Target, an HPr domain-containing protein: MEPLPSTMFVKQETVCRRIVVVNMENGLHLVPCSRIAQTASKFECAIQITKDDNTVDAKNIFDLMTLNAVNGASLTIQAKGDGAEQLVAALVNLFDTNFAEE

Starting nanobody, numbered sequentially along the chain: DVQLVESGGGLVQPGGSLRLSCAYSGSIRGDYLMDWYRQAPGKERELVAGILIKAKGYADSTNYADSVKGRFTISRDSAKNTVYLQMNSLKPEDTAVYYCNADLVEGGKTYEYWGQGTQVTVSS

All structures and outcomes below are computed predictions, and none has been confirmed by experiment.

## Mutant 1

Carrying Leu52Thr in CDR2 and Gly108Arg, Lys109Arg and Thr110Gly in CDR3, the binder forms a stronger predicted interaction than the starting design. Leu52 only grazes the target, whereas Thr52 hydrogen-bonds to target Arg17, as the binder's Ile51 backbone now does. Arg108 adds hydrogen bonds to target Asn23, and Arg109 adds a salt bridge to target Asp96. Gly110 trades threonine's contacts with target Ile19 and Asp96 for a backbone hydrogen bond to target Arg18.

Together these gains appear to outweigh hydrogen bonds lost at binder Asp31 and Tyr37. This mutant becomes the working design.

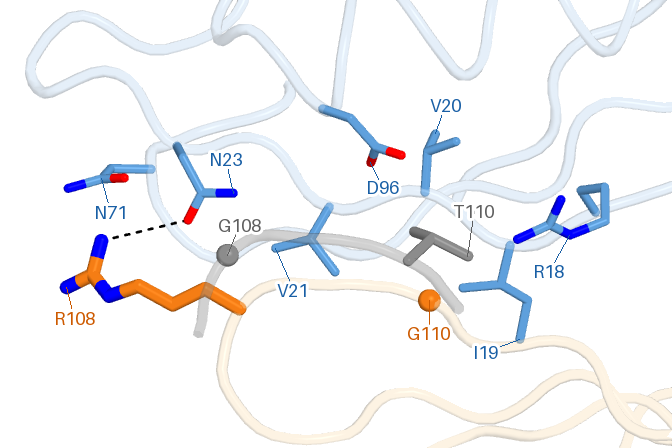
Thr110Gly and Gly108Arg near target Arg18, Ile19, Asn23 and Asp96, with old side chains gray, new ones orange and target residues blue. Throughout, dashed lines are the polar contacts of just the one model drawn; the text counts only contacts that most of the models share.

## Mutant 2

Introduced into the working design, Leu33Phe and Asp35Ser in CDR1 with Asp103Glu and Gly110Pro in CDR3 severely compromise predicted affinity. The binder cannot be placed reliably, so any explanation rests on the old contacts. Serine cannot reproduce the Asp35 salt bridge to target Arg17, and the longer glutamate may fit target Arg18 less well than Asp103.

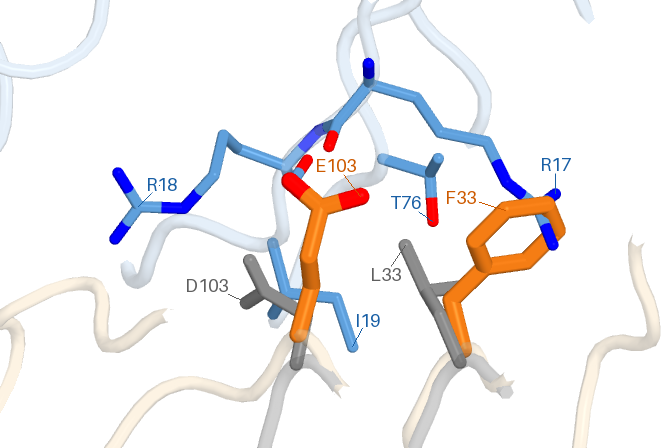
Leu33Phe and Asp103Glu, laid onto the earlier pose beside target Arg17, Arg18 and Ile19.

## Mutant 3

Given Met34Leu in CDR1, Lys56Ser and Gly57Leu in CDR2 and Glu112Gln in CDR3, the mutant is expected to surpass the working design in binding. Ser56 hydrogen-bonds to target Asp52, where lysine has no stable contact. Gln112 keeps glutamate's packing against target Arg18, and both leucines remain marginal.

Elsewhere, binder Asp31 and Tyr37 recover hydrogen bonds to target Ser74 and the Arg17 backbone, and binder Leu47 pairs backbones with target Val15, although binder Lys54 loses contacts with target Asp52. The gain cannot be assigned to one replacement, and all four are carried forward.

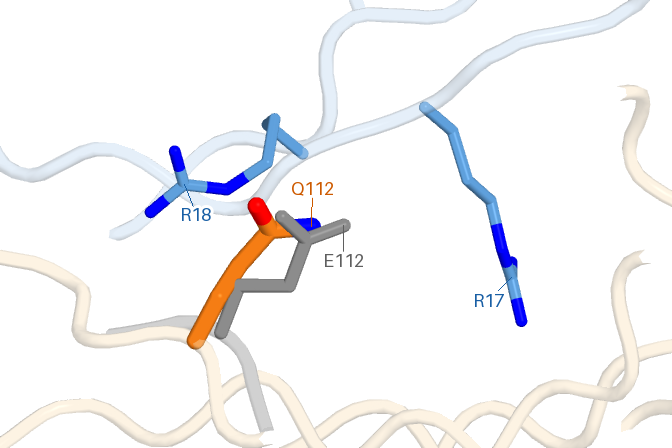
Glu112Gln beside target Arg17 and Arg18.

## Mutant 4

After Leu34Glu and Asp103Trp, the binder shows a large predicted loss in affinity, with no dependable pose. Leu34 is marginal, but Asp103 forms a salt bridge with target Arg18 and a hydrogen bond to the target's Ile19 backbone. A bulky, neutral indole probably suits this polar site poorly, though a charge at position 34 could also disturb the nanobody's fold.

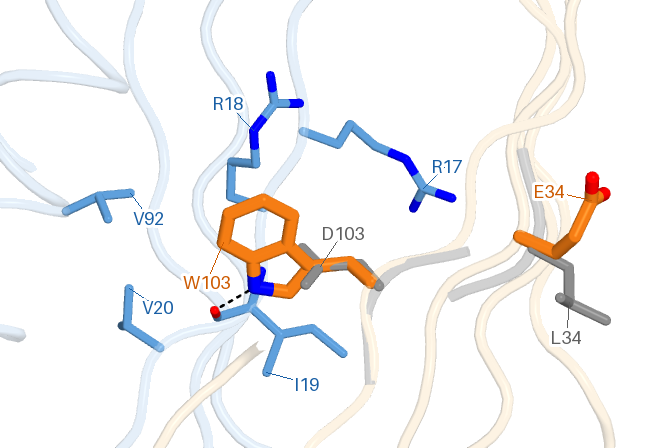
Asp103Trp and Leu34Glu near target Arg17, Arg18 and Ile19.

## Mutant 5

Carrying Asp35Lys, Gly50Ser, Ile51Thr and Leu104Asp, the binder forms a far weaker predicted interaction than the working design, and its placement is uncertain. Lys35 puts a positive charge where aspartate pairs with target Arg17, making repulsion a plausible cause. Gly50 and Leu104 make little contact, and Ile51 bonds through its backbone.

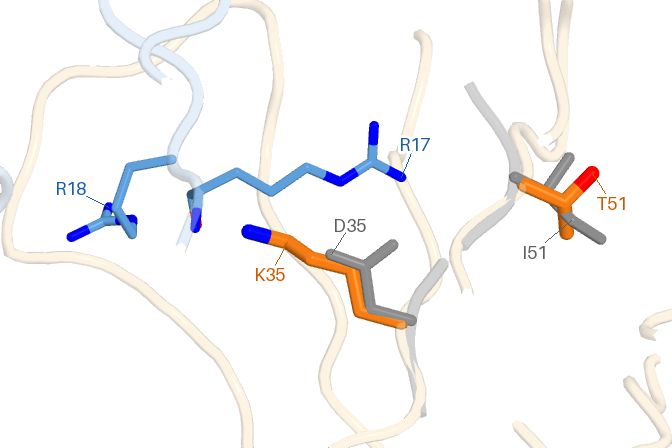
Asp35Lys and Ile51Thr, superimposed on the earlier pose beside target Arg17 and Arg18.

## Mutant 6

Introduced together, Asp31Glu in CDR1 and Gly50Ala, Ile51Thr and Leu57Asn in CDR2 give a much lower computed affinity. Glu31 keeps the charge of Asp31 but loses its hydrogen bond to target Ser74, suggesting that length matters here. Thr51 preserves the backbone bond to target Arg17. Binder Ser56 and Asn63 lose hydrogen bonds to target Asp52 and Gln78, perhaps because CDR2 shifts.

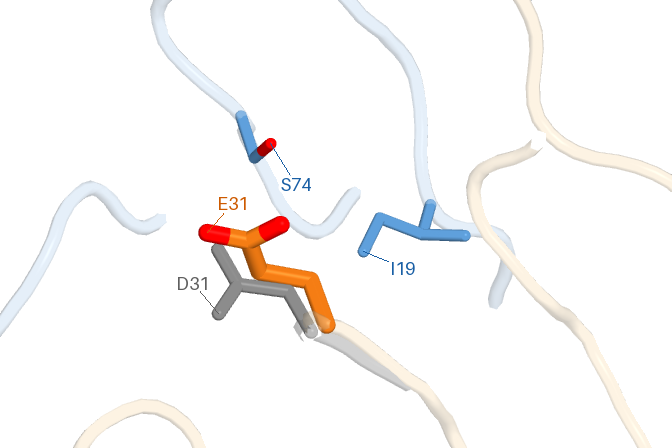
Asp31Glu beside target Ile19 and Ser74.

## Mutant 7

Given Thr52Tyr and Lys54His in CDR2, the mutant is expected to fall far short of the working design. Tyr52 rests against target Ile19 but gives up threonine's hydrogen bond to target Arg17, and the neighboring bond from binder Ile51 also disappears. His54 loses lysine's bond to the target's Ser74 backbone. Aromatic packing and a new bond from binder Asn63 to target Arg17 apparently fail to compensate.

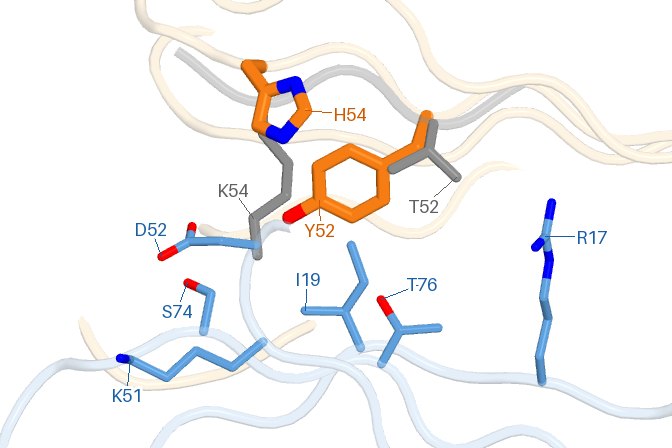
Thr52Tyr and Lys54His near target Arg17, Ile19 and Ser74.

## Mutant 8

After Asp35Asn, Asp103Tyr, Leu104Ser and Gly110Trp, modelled affinity drops steeply and no reliable complex emerges. The mutant lacks both carboxylates that pair with target Arg17 and Arg18. Tryptophan may also crowd the site where the Gly110 backbone approaches target Arg18.

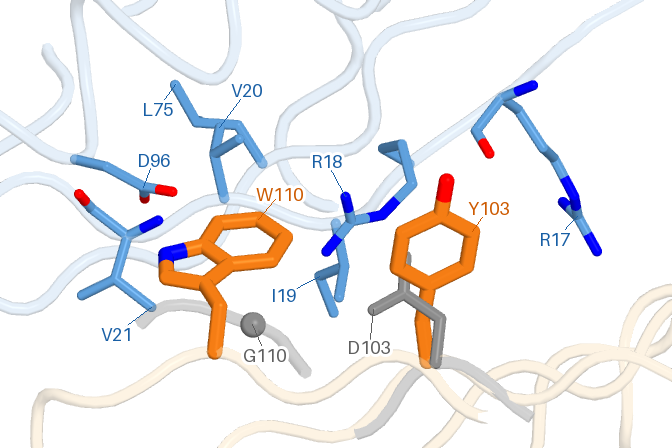
Asp103Tyr and Gly110Trp, laid onto the earlier pose near target Arg18, Ile19 and Asp96.

## Mutant 9

Carrying Leu33Glu, Asp35Gly, Leu57Val and Leu104Arg, the binder forms a weaker predicted interaction than the working design. It adopts a different pose, in which Glu33 lies against target Leu30 and Val31 and hydrogen-bonds to target Ser34. Removing the Leu33 packing along target Arg17 to Ile19, together with the Asp35 salt bridge, probably releases the binder from its original site.

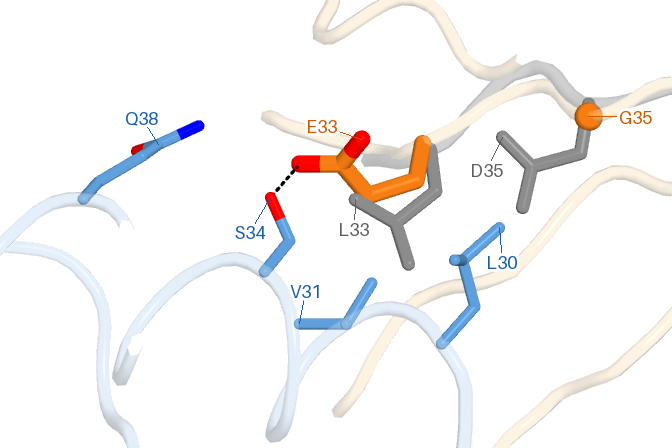
Leu33Glu and Asp35Gly near target Leu30, Val31 and Ser34, with the old binder laid onto the new pose.

## Mutant 10

Introduced into the binder, Thr52Arg, Leu57Asn, Leu104Ile and Arg109Val reduce predicted affinity. Binder Arg52 bonds to the backbone of target Asp52 instead of to target Arg17, possibly avoiding a like charge. Val109 cannot maintain the salt bridge to target Asp96. Hydrogen bonds from binder Ile51, Ser56 and Gly110 are also lost.

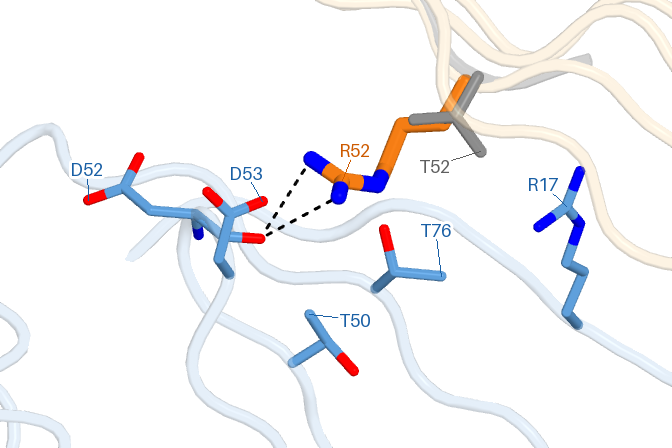
Thr52Arg near target Arg17 and Asp52.

## Mutant 11

Given Asp35Ala, Asp103Gly, Arg109Leu and Tyr111Arg, the mutant is expected to bind far less well than the working design. Its pose is unresolved, but the first three replacements remove the charges that pair with target Arg17, Arg18 and Asp96, a likely reason for the loss.

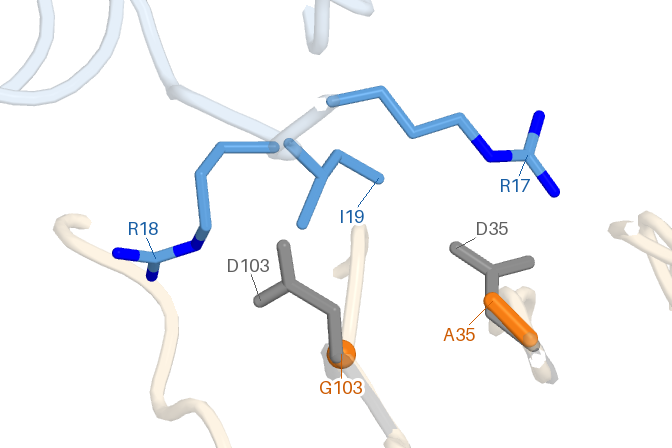
Asp103Gly and Asp35Ala, superimposed on the earlier pose beside target Arg17, Arg18 and Ile19.

## Mutant 12

After Tyr58Pro in CDR2 and Leu104Val in CDR3, the binder shows a predicted gain in affinity over the working design. Neither residue at position 58 engages the target consistently, and Val104, like leucine, only brushes target Ile19. The contacts do not explain the gain. Both replacements join the working design.

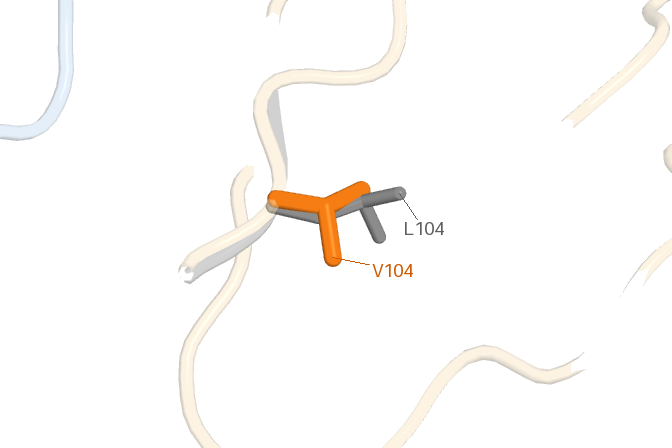
Leu104Val, with no target residue close enough to be drawn.

## Mutant 13

Carrying Ile53Arg and Ala55Val in CDR2 and Glu106Arg and Gly110Val in CDR3, the binder forms a much weaker modelled interaction. The first three positions lack stable target contacts before and after. Val110 gains packing against target Ile19 and Val20 but loses glycine's backbone bond to target Arg18.

The binder's Ile51 bond to target Arg17 also disappears, as does a salt bridge that the working design now makes from Lys54 to target Asp52. Added bulk at position 110 or altered loop shapes could be responsible.

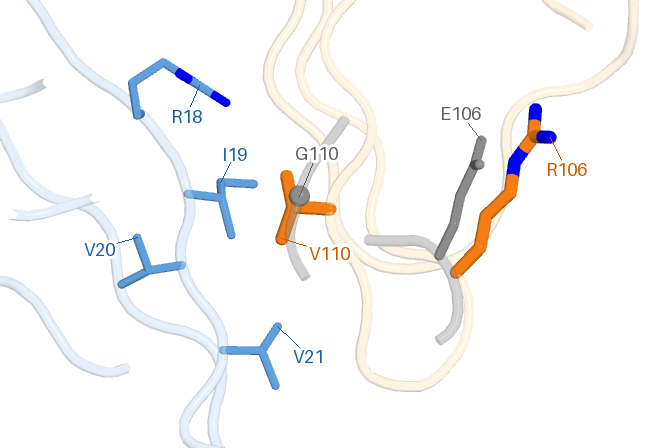
Gly110Val and Glu106Arg, with target Arg18, Ile19 and Val20.

## Mutant 14

Introduced together, Leu33Trp, Asp103Gln, Val105Met and Arg108Asn sharply lower predicted affinity and leave the pose undefined. Neutral Gln103 cannot form the salt bridge to target Arg18. The larger Trp33 and Met105 may overfill the space around target Ile19, where Leu33 and Val105 both pack.

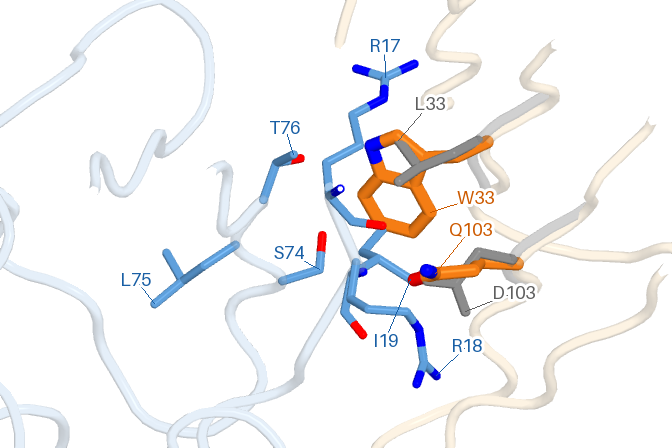
Leu33Trp and Asp103Gln, laid onto the earlier pose near target Arg17, Arg18, Ile19 and Thr76.

## Mutant 15

Given Asp31Tyr, Asp35Tyr, Lys54Asn and Tyr111Thr, the mutant is expected to fall well short of the working design, with no trustworthy placement. Asp31 and Lys54 normally hydrogen-bond to target Ser74, while Asp35 and Lys54 pair with target Arg17 and Asp52. Neutral replacements cannot keep those salt bridges, which may account for the loss.

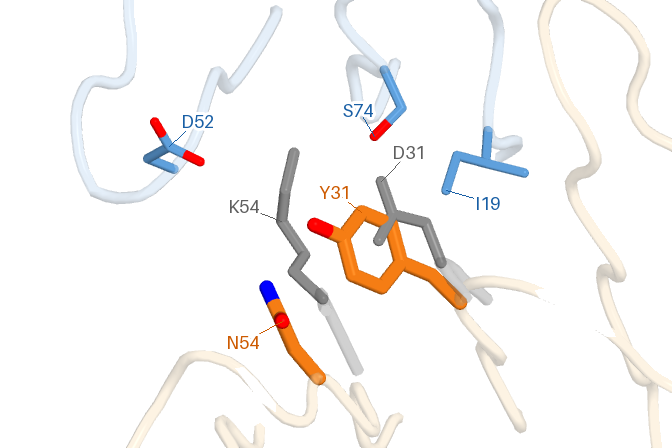
Asp31Tyr and Lys54Asn, superimposed on the earlier pose near target Ile19, Asp52 and Ser74.

## Mutant 16

After Gly50Asp, Ile51Val, Leu57Gln and Arg108Met, the binder shows a loss in computed affinity. Asp50 adds a salt bridge to target Arg17, but Met108 retains only packing where arginine hydrogen-bonds to target Asn23 and Asn71. In the binder's framework, Tyr37, Leu47 and Asn63 lose hydrogen bonds while Glu44 gains one. The extra charge pair seems insufficient to offset these losses.

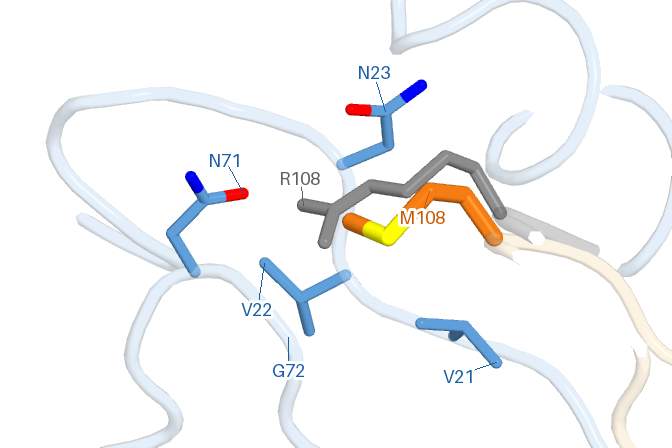
Arg108Met near target Val21, Asn23 and Asn71.

## Mutant 17

Carrying Leu33Ser and Arg108Pro, the binder forms a far weaker predicted interaction than the working design. Small, polar Ser33 scarcely reaches the surface that leucine covers across target Arg17, Arg18, Ile19 and Thr76. Pro108 keeps a backbone bond to target Asn23 but lacks arginine's side-chain hydrogen bonds. Binder Ile51 also loses its bond to target Arg17. Either replacement may contribute.

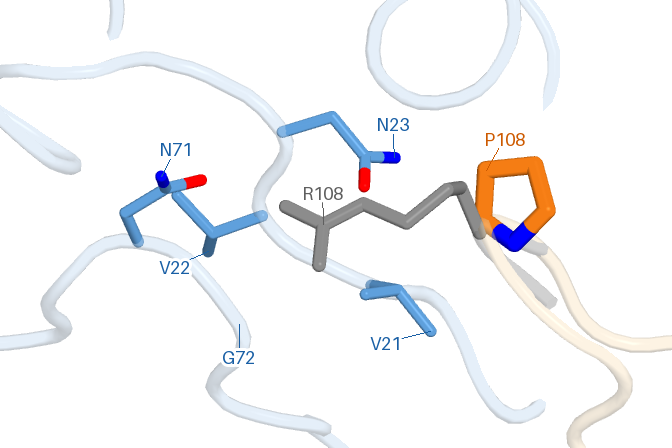
Arg108Pro near target Asn23 and Asn71.

## Final design and target preferences

Mutant 12 is the best design overall, with a confidently modelled interface and far stronger predicted binding than the start. It combines Met34Leu, Leu52Thr, Lys56Ser, Gly57Leu, Tyr58Pro, Leu104Val, Gly108Arg, Lys109Arg, Thr110Gly and Glu112Gln.

Final sequence: DVQLVESGGGLVQPGGSLRLSCAYSGSIRGDYLLDWYRQAPGKERELVAGITIKASLPADSTNYADSVKGRFTISRDSAKNTVYLQMNSLKPEDTAVYYCNADVVEGRRGYQYWGQGTQVTVSS

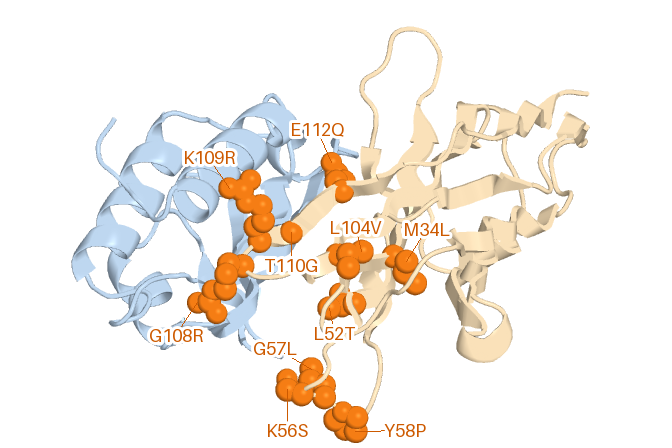
The final complex, with the target pale blue, the binder pale orange and side chains that differ from the start as orange spheres.

Because every mutant combines replacements, preferences at single positions are inferred. The predictions favor a binder centered on the target strand bearing Arg17, Arg18 and Ile19. Binder Asp35 and Asp103 pair with the two arginines, and every mutant that replaces either loses or changes its pose. Medium-sized aliphatic residues, binder Leu33 and Val105, cover target Ile19. Small residues, binder Thr52 and Gly110, accompany hydrogen bonding to the arginines, including the bond from the binder's Ile51 backbone.

Around this center, the predictions favor binder Asp31 for target Ser74 and long, basic side chains elsewhere: Lys54 for target Asp52, Arg108 for target Asn23 and Asn71, and Arg109 for target Asp96. They disfavor removing either central aspartate, placing aromatic or polar residues at binder position 33, adding bulk at 52 or 110, and trading the outer hydrogen bonds and salt bridges for nonpolar contact.